Antibody substitutions against a sensor histidine kinase

The target, a sensor histidine kinase from Actinomycetes (possibly one domain): MADSGLDVTLTGEVPRDAGPAVQRAAYRTVQEALTNVRKHAPGSTVEVAFRRCGSAVEVTVANTVGLHPALGLPSARHGLIGLRERAEQLGGALSHGPTPDGGYLLHVRLPLHRAVHGP

The starting antibody Fv: VH: QVQLQQSGPRLVRPSQTLSLTCAISGDSKRKYLIYDSWIRQSPSRGLEWLGRTLVTPSPVNDYAVSVKSRITVNPDTSRNQFTLQLNSVTPEDTALYYCARELFIFGRFEIEQEDYWGQGTLVTVSS VL: QSALTQPASVSGSPGQSITISCTGTSSDIGRGDDVNWYQQHPDKAPKVLLYEVSKRPSGVSSRFSGSKSGNTASLTISGLQAEDQADYHCSSRATDIEFVFGGGTKLTVL

Backbone model:
């Protein structure tokens, strides 16, 4: 993580009782978010969290260093469209936006039990 | 320090809409996930969670099934406020209403949570 | 009544330890770790003491501890002090979306 030009902190993990499609979507959400941050704001501090909330998992990716304009660029928005579509296919939701401290937040909620027989 | 101040009417007639406002001041500079919630308290039902909104430009709202047909929680980030609207009230909606803000903050090894509650507004629904 | 069952009251003397139980079902308390405890003094709003079963927010004394076994969560207050006299509520996620509370427990410090 640090060798990629990003200072990434990871907290938690995707619950093991999540279906395979949900597990894949959660990890791919993080991978795609980090790729976007690496492209548009190298050297940023990024915090990633997985949190179980009842029968769902919440995936949060937050930038804390001047990334608002980078994540708002057209190419970054194409990535967000794909992430949103993937989340919605699984019955989840994606939310995102600037934080009061000048960073940016990506939040995805995925039902653990909405997984079906694979992608 | 984060403080929540509630305002709104204390008496509402049956079938009307209960509207309450929660204004927030003293926001923390570092926060990553914010939920703004409404909870009410009555002698017969105790504490009852009504709903919440995820505070972002594209909010996600979660409502209790018992009220979801009548409730709306609206964020107003420009004023750092949020509101409760509960339609078609009956005397069973008489309660002490609280707003709350939950902050989920990335810690070194885990997500940390802080919460802040308003002072409460006693709302009576009677004809 | 309440979705989660708590004793209506408990009492203890200063310096003792007391435990307040919160019993639900496999659909709420037994479902996951979204269990919170709140302290409420008279005429005041609730204040979170514990979240995710046993985690303490900054500023909450280590005298407060929590645990869960099966469908029952427990709040333990050690070194009981006069200012601990209050109502105590548990809460749990009950569905993907909803949260429910216990009926509350009045703690009296003798």
């Amino acid at each position: 993580m640090a060798d990629s030009g990003l200072d990434v902190t990871l907290t938690g993990e995707v619950p093991r009782d999540a279906g395979p499609a949900v597990q894949r979507a959660a990890y791919r959400t993080v991978q795609e978010a980090l790729t976007n941050v690496r492209k548009h704001a190298p050297g940023s501090t990024v915090e990633v969290a997985f949190r179980r909330c009842g029968s769902a998992v919440e995936v949060t990716v937050a930038n804390t260093v001047g990334l608002h304009p980078a994540l708002g660029l057209p190419s970054a928005r194409h990535g967000l469209i794909g992430l949103r579509e993937r989340a919605e296919q699984l019955g989840g939701a994606l939310s995102h936006g600037p934080t009061p401290d000048g960073g940016y937040l990506l939040h995805v909620r995925l039902p653990l039990h909405r997984a079906v027989h694979g992608p | 320090q984060v403080q929540l101040q509630q305002s709104g009417p204390r008496l509402v007639r049956p079938s009307q809409t209960l509207s309450l406002t929660c204004a927030i001041s003293g926001d923390s500079k570092r926060k990553y996930l914010i939920y703004d919630s409404w909870i009410r308290q009555s002698p017969s039902r105790g504490l009852e969670w009504l709903g919440r909104t995820l505070v972002t430009p594209s909010p996600v709202n979660d409502y209790a099934v018992s009220v979801k047909s009548r409730i709306t929680v609206n964020p107003d980030t420009s004023r750092n406020q949020f509101t409760l609207q509960l339609n078609s009230v009956t005397p069973e909606d008489t309660a002490l209403y609280y707003c709350a803000r939950e902050l989920f903050i990335f810690g070194r090894f885990e997500i940390e949570q802080e919460d802040y509650w308003g002072q409460g507004t006693l709302v009576t629904v009677s004809s | 009544q309440s979705a989660l069952t708590q004793p209506a009251s408990v009492s203890g003397s200063p310096g003792q330890s007391i435990t307040i139980s919160c019993t639900g079902t496999s659909s709420d308390i037994g479902r996951g770790d979204d269990v919170n405890w709140y302290q409420q003094h008279p005429d005041k709003a609730p204040k979170v003491l514990l979240y995710e079963v046993s985690k303490r927010p900054s500023g909450v004394s280590s005298r407060f501890s929590g645990s869960k076994s099966g469908n029952t969560a427990s709040l333990t207050i050690s070194g009981l002090q006069a200012e601990d006299q209050a109502d105590y509520h548990c809460s749990s996620r009950a569905t993907d979306i909803e949260f429910v509370f216990g009926g509350g427990t009045k703690l009296t410090v003798l």

The site is a face of target strands bearing Glu47, Arg51, Cys53, Glu58, Ser95 and His107, with loops around Ser55 and Pro100. All structures and outcomes here come from computation, not experiment. Numbering is sequential along each chain. Each mutant is built on and compared with the incumbent, the best design so far.

1. What follows from heavy-chain F109R and light-chain D96G, where Phe109 grazes target Thr11 and Asp96 hydrogen-bonds to target Ser55? The pair is predicted to be advantageous and is carried forward. The arginine still grazes Thr11, and the glycine brushes target Cys53, Ser55 and Arg109. Heavy-chain Arg52 gains a salt bridge to target Glu58, while heavy-chain Arg30 loses one to target Glu47. These contacts do not clearly explain the gain.

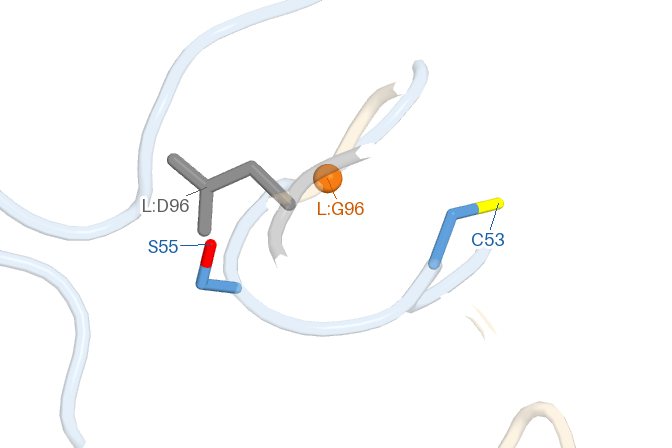
Light-chain D96G beside target Cys53 and Ser55, with the old side chain gray, the new orange and target residues blue. Each close-up shows one of several predicted models, with close polar atoms joined by dashes; some don't hold up in repeat predictions, and the text doesn't count them.

2. Heavy-chain Phe104 rests on target Arg51, heavy-chain Phe106 covers target Glu47 and Ala49, and light-chain Asp33 skims target Arg52. How do heavy-chain F104W and F106R fare with light-chain D33H? They are predicted to be severely damaging, and the incumbent stays. No reliable pose emerges. Putting a charge in place of Phe106's packing ring is a plausible cause, though not an isolated one.

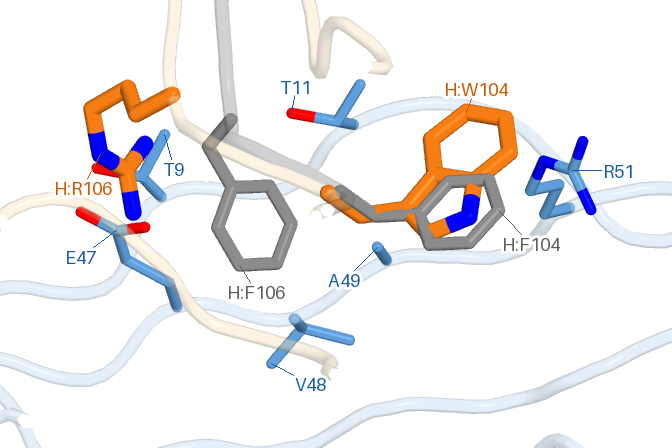
Heavy-chain F104W and F106R, overlaid on the earlier pose, near target Glu47, Ala49 and Arg51.

3. What do heavy-chain R30K and S58E do, when Arg30 has no stable contact and Ser58 hydrogen-bonds to target Ser95 and His96? The prediction is that they are tolerated, leaving the incumbent in place. The glutamate keeps the backbone bond to Ser95 and trades the His96 bond for a salt bridge to target Arg84, perhaps an even exchange.

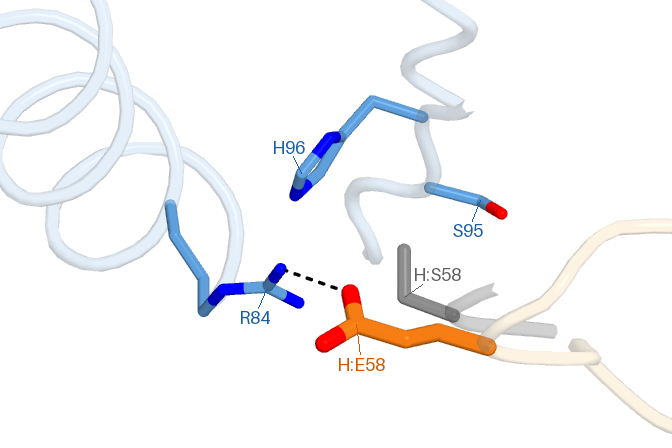
Heavy-chain S58E with target Arg84, Ser95 and His96.

4. Light-chain Arg31 bonds through its backbone to target Arg52 and leans on target Ser55. What if light-chain R31D accompanies heavy-chain R30K? This mutant is predicted to be tolerated but is not kept. The Ser55 packing goes, as does heavy-chain Arg52's bridge to target Glu58. The backbone bond survives, which may explain why reversing the charge matters little.

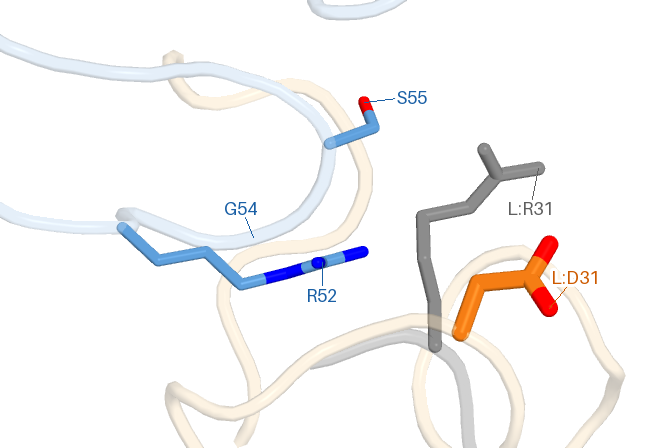
Light-chain R31D with target Arg52, Gly54 and Ser55.

5. Heavy-chain Leu54 meets target His107, while light-chain Arg93 lies against target Cys53 and Gly54, near the target's like-charged Arg51. How do heavy-chain L54F and light-chain R93K compare? They are predicted to be damaging and are dropped. The phenylalanine adds target Ser95, but the lysine retains only Cys53. Heavy-chain Arg52 and Val60 lose target Glu58 and Ala93 respectively, suggesting a disturbed fit nearby.

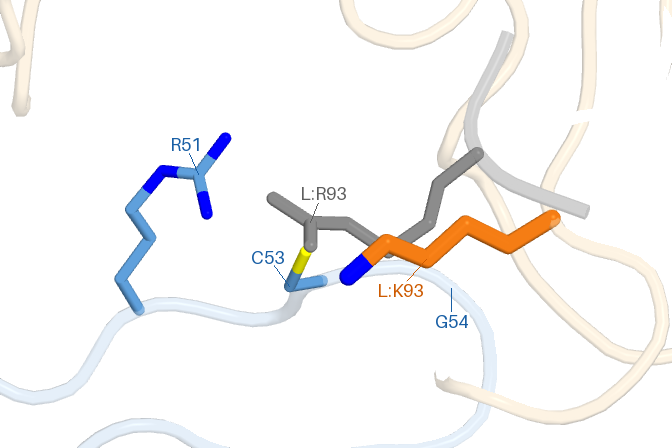
Light-chain R93K with target Arg51, Cys53 and Gly54.

6. What about heavy-chain Y32K, V55W and F104Q, where only Phe104 has a steady partner, target Arg51? The trio is predicted to be tolerated, and the incumbent remains. The lysine pairs with target Asp101, and the tryptophan finds no lasting contact. Arg51 loses its bridge to light-chain Asp34 but bonds with heavy-chain Gln104, Glu102 and Gln113, so polar partners may compensate for the ring.

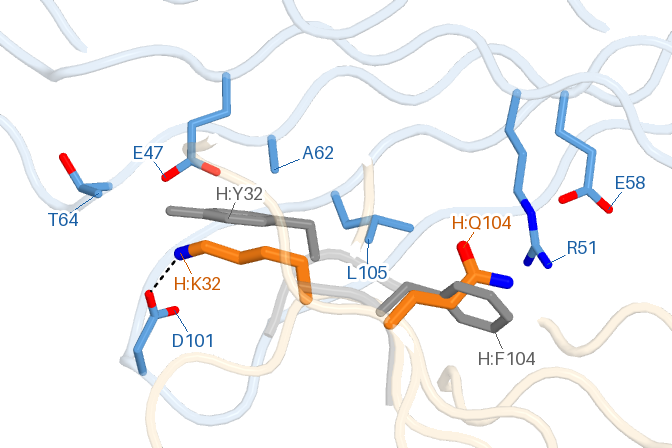
Heavy-chain Y32K and F104Q with target Glu47, Arg51 and Asp101.

7. Heavy-chain Tyr32 lacks a steady contact, and heavy-chain Tyr35 hydrogen-bonds to target Glu58. What comes of Y32V with Y35T? The predicted effect is severely damaging, so neither is kept. The complex cannot be modelled with confidence. Threonine is probably too short to reach Tyr35's partner, though the valine may contribute.

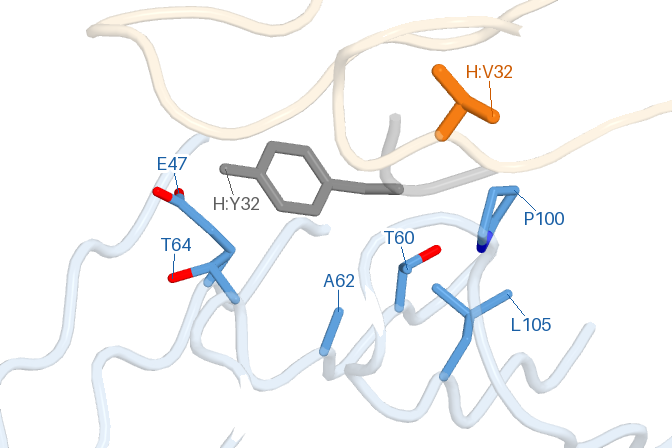
Heavy-chain Y32V with target Glu47, Ala62, Thr64 and Leu105.

8. Heavy-chain Gly107 has no stable partner, light-chain Asp34 bridges to target Arg51 and touches target Cys53, and light-chain Gly96 makes only glancing contacts. What do G107K, D34N and G96D bring? They are predicted to be advantageous and give the new incumbent. The asparagine keeps Cys53 and hydrogen-bonds to the target backbone at Arg52 and Gly54, plausibly because an amide can donate bonds that a carboxylate cannot. The restored aspartate engages target Ser55 and Ala56, the lysine grazes target Thr11 and Glu47, and light-chain Arg93 gains a bridge to target Glu58. No single substitution can be credited.

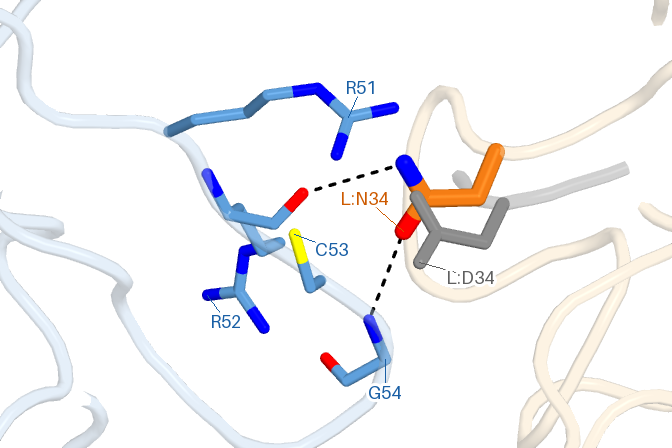
Light-chain D34N with target Arg51, Arg52, Cys53 and Gly54.

9. Heavy-chain Tyr35 now brushes target Glu58 and His107, and light-chain Thr95 skims target Cys53 through Ser55. What results from Y35I and T95I? The mutant is predicted to be highly damaging and is set aside. There is no dependable pose to inspect, but a second setback on replacing Tyr35 suggests that its ring matters more than its faint contacts imply.

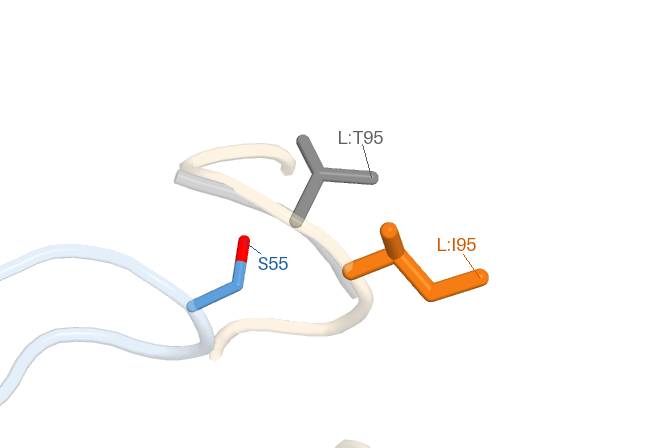
Light-chain T95I beside target Ser55.

10. How do heavy-chain K31M and light-chain N34V fare, given that Lys31 has no steady contact and Asn34 holds target Arg52 through Gly54? Together they are predicted to be tolerated, without displacing the incumbent. The methionine grazes target Thr99 through Asp101. The valine keeps the packing against target Cys53 but forfeits both hydrogen bonds, which therefore seem dispensable unless the methionine compensates.

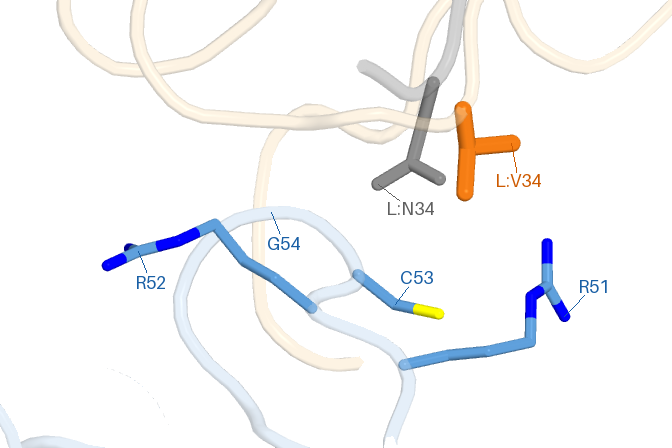
Light-chain N34V with target Arg51 through Gly54.

11. Heavy-chain Leu33 nestles against target Leu105 and His107, heavy-chain Arg109 grazes target Thr9 and Thr11, and light-chain Thr95 skims target Cys53 through Ser55. What happens with L33K, R109F and T95N? The incumbent stays, as the set is predicted to be severely damaging. No trustworthy pose results. Charging Leu33's hydrophobic contact may be responsible, but the other substitutions cannot be excluded.

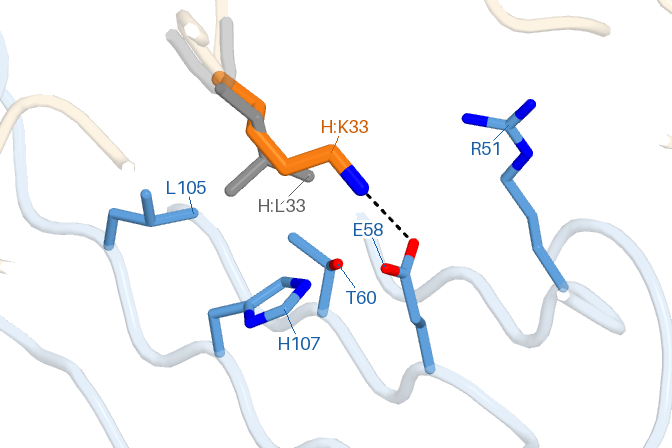
Heavy-chain L33K with target Glu58, Leu105 and His107.

12. Heavy-chain Arg30 and Tyr32 brush target Asp101 and Leu105 respectively, while light-chain Arg93 engages target Cys53, Gly54 and Glu58. Where do R30N, Y32I and R93Y lead? They are predicted to be tolerated and are not carried forward. The asparagine still brushes Asp101, the isoleucine meets target Glu47, and the tyrosine covers Cys53 and Gly54 without the Glu58 bridge. New contacts with target Arg109 may offset losses at target Leu105 and Arg51.

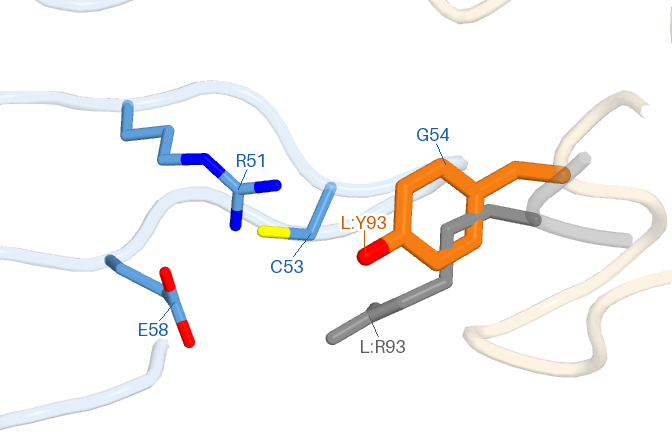
Light-chain R93Y with target Cys53, Gly54 and Glu58.

13. Heavy-chain Tyr35 grazes target Glu58 and His107, heavy-chain Arg52 sits near like-charged target Arg109, and light-chain Arg93 has the contacts just described. What do Y35T, R52K and R93G yield? Predicted to be greatly damaging, they are discarded. The pose is uncertain. Losing Tyr35 is again suspect, and glycine also removes a packing side chain.

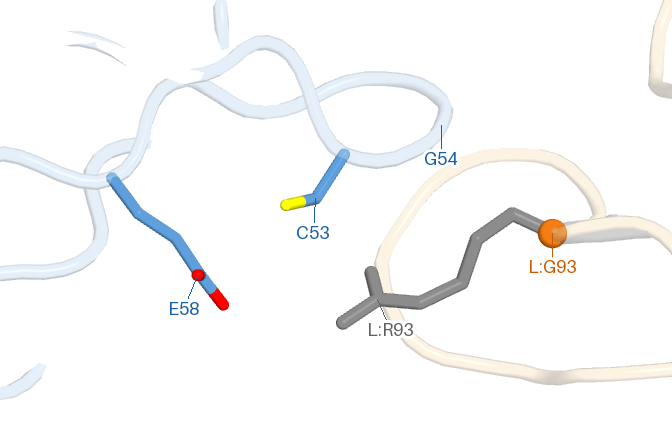
Light-chain R93G, overlaid on the earlier pose, with target Cys53, Gly54 and Glu58.

14. What of heavy-chain K31Y, Y32G and R109G, where Lys31 lacks a partner, Tyr32 skims target Leu105 and Arg109 skims target Thr9 and Thr11? This mutant is predicted to be advantageous and becomes the incumbent. The new tyrosine spreads over target Glu47, Ala62, Asn63, Thr64 and Asp101, hydrogen-bonding to the backbone of Ala62 and Asn63. Heavy-chain Gly32 still skims Leu105, and heavy-chain Gly109 bonds through its backbone to Thr11. The ring's broad contact probably helps, perhaps with room supplied by the neighboring glycine.

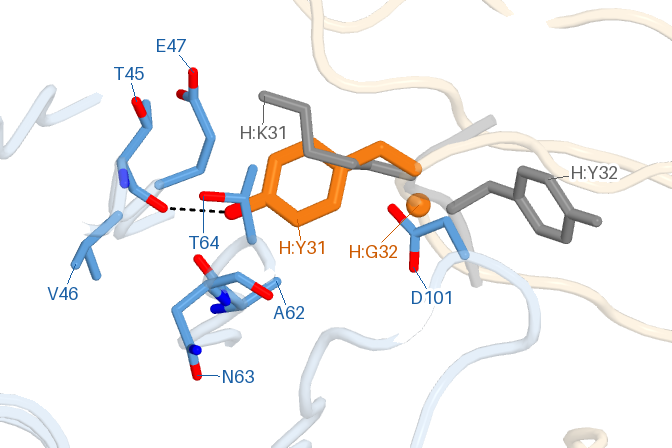
Heavy-chain K31Y and Y32G with target Glu47, Ala62, Asn63, Thr64 and Asp101.

15. With heavy-chain Tyr31 so placed and heavy-chain Thr56 hydrogen-bonded to target Ser95, what do Y31F and T56S do? The pair is predicted to be advantageous and is retained. The phenylalanine, lacking a hydroxyl, lies on target Thr99, Pro100 and Asp101, while the serine has no steady contact. Heavy-chain Pro57 trades target Pro98 for Ser95, His96 and Leu105, and heavy-chain Leu54 leaves target His107. Repacking seems to outweigh the lost hydrogen bonds.

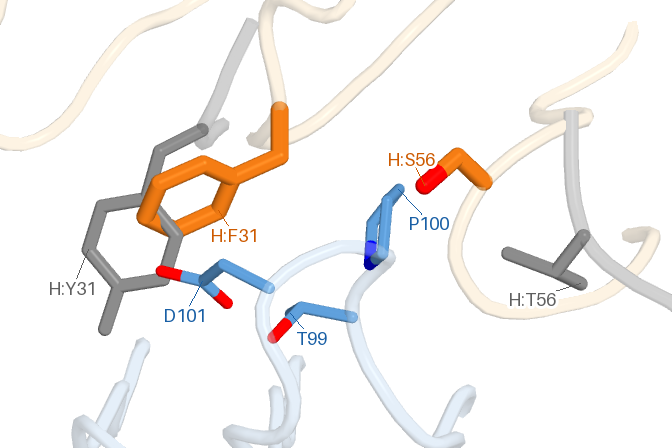
Heavy-chain Y31F and T56S, with the old binder overlaid on the new pose, near target Thr99, Pro100 and Asp101.

Mutant 15 is the best overall, with a confidently modelled interface and a large predicted advantage over the start. Its net substitutions are heavy-chain K31F, Y32G, T56S, G107K and F109G, and light-chain D34N.

Its sequence: VH: QVQLQQSGPRLVRPSQTLSLTCAISGDSKRFGLIYDSWIRQSPSRGLEWLGRTLVSPSPVNDYAVSVKSRITVNPDTSRNQFTLQLNSVTPEDTALYYCARELFIFKRGEIEQEDYWGQGTLVTVSS VL: QSALTQPASVSGSPGQSITISCTGTSSDIGRGDNVNWYQQHPDKAPKVLLYEVSKRPSGVSSRFSGSKSGNTASLTISGLQAEDQADYHCSSRATDIEFVFGGGTKLTVL

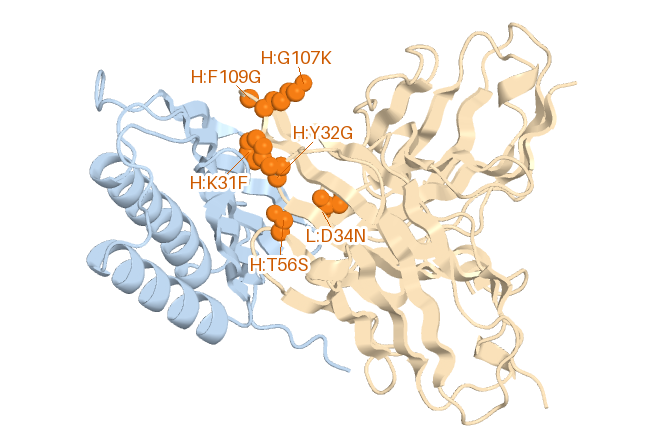
The final complex, with the target pale blue, the binder pale orange and side chains that differ from the start as orange spheres.

The predictions favor heavy-chain packing across this target: an aromatic at 31 for the target's Pro100 loop, Leu33 and Pro57 around target Leu105, Tyr35 by target His107, and Phe106 on target Ala49 and Thr60. Polar contacts surround these, with heavy-chain Ser58, Asp62 and Arg108 meeting target Ser95, Arg109 and Asp7 respectively. Heavy-chain positions 32 and 109 can be as small as glycine.

On the light chain, they favor a neutral residue at 34 against target Cys53, arginine or tyrosine at 93 covering target Cys53 and Gly54, and Glu52 paired with target Arg51. They disfavor shrinking heavy-chain Tyr35, placing positive charge at heavy-chain 33 or 106, and putting lysine or glycine at light-chain 93, although each warning rests on mutants with several substitutions.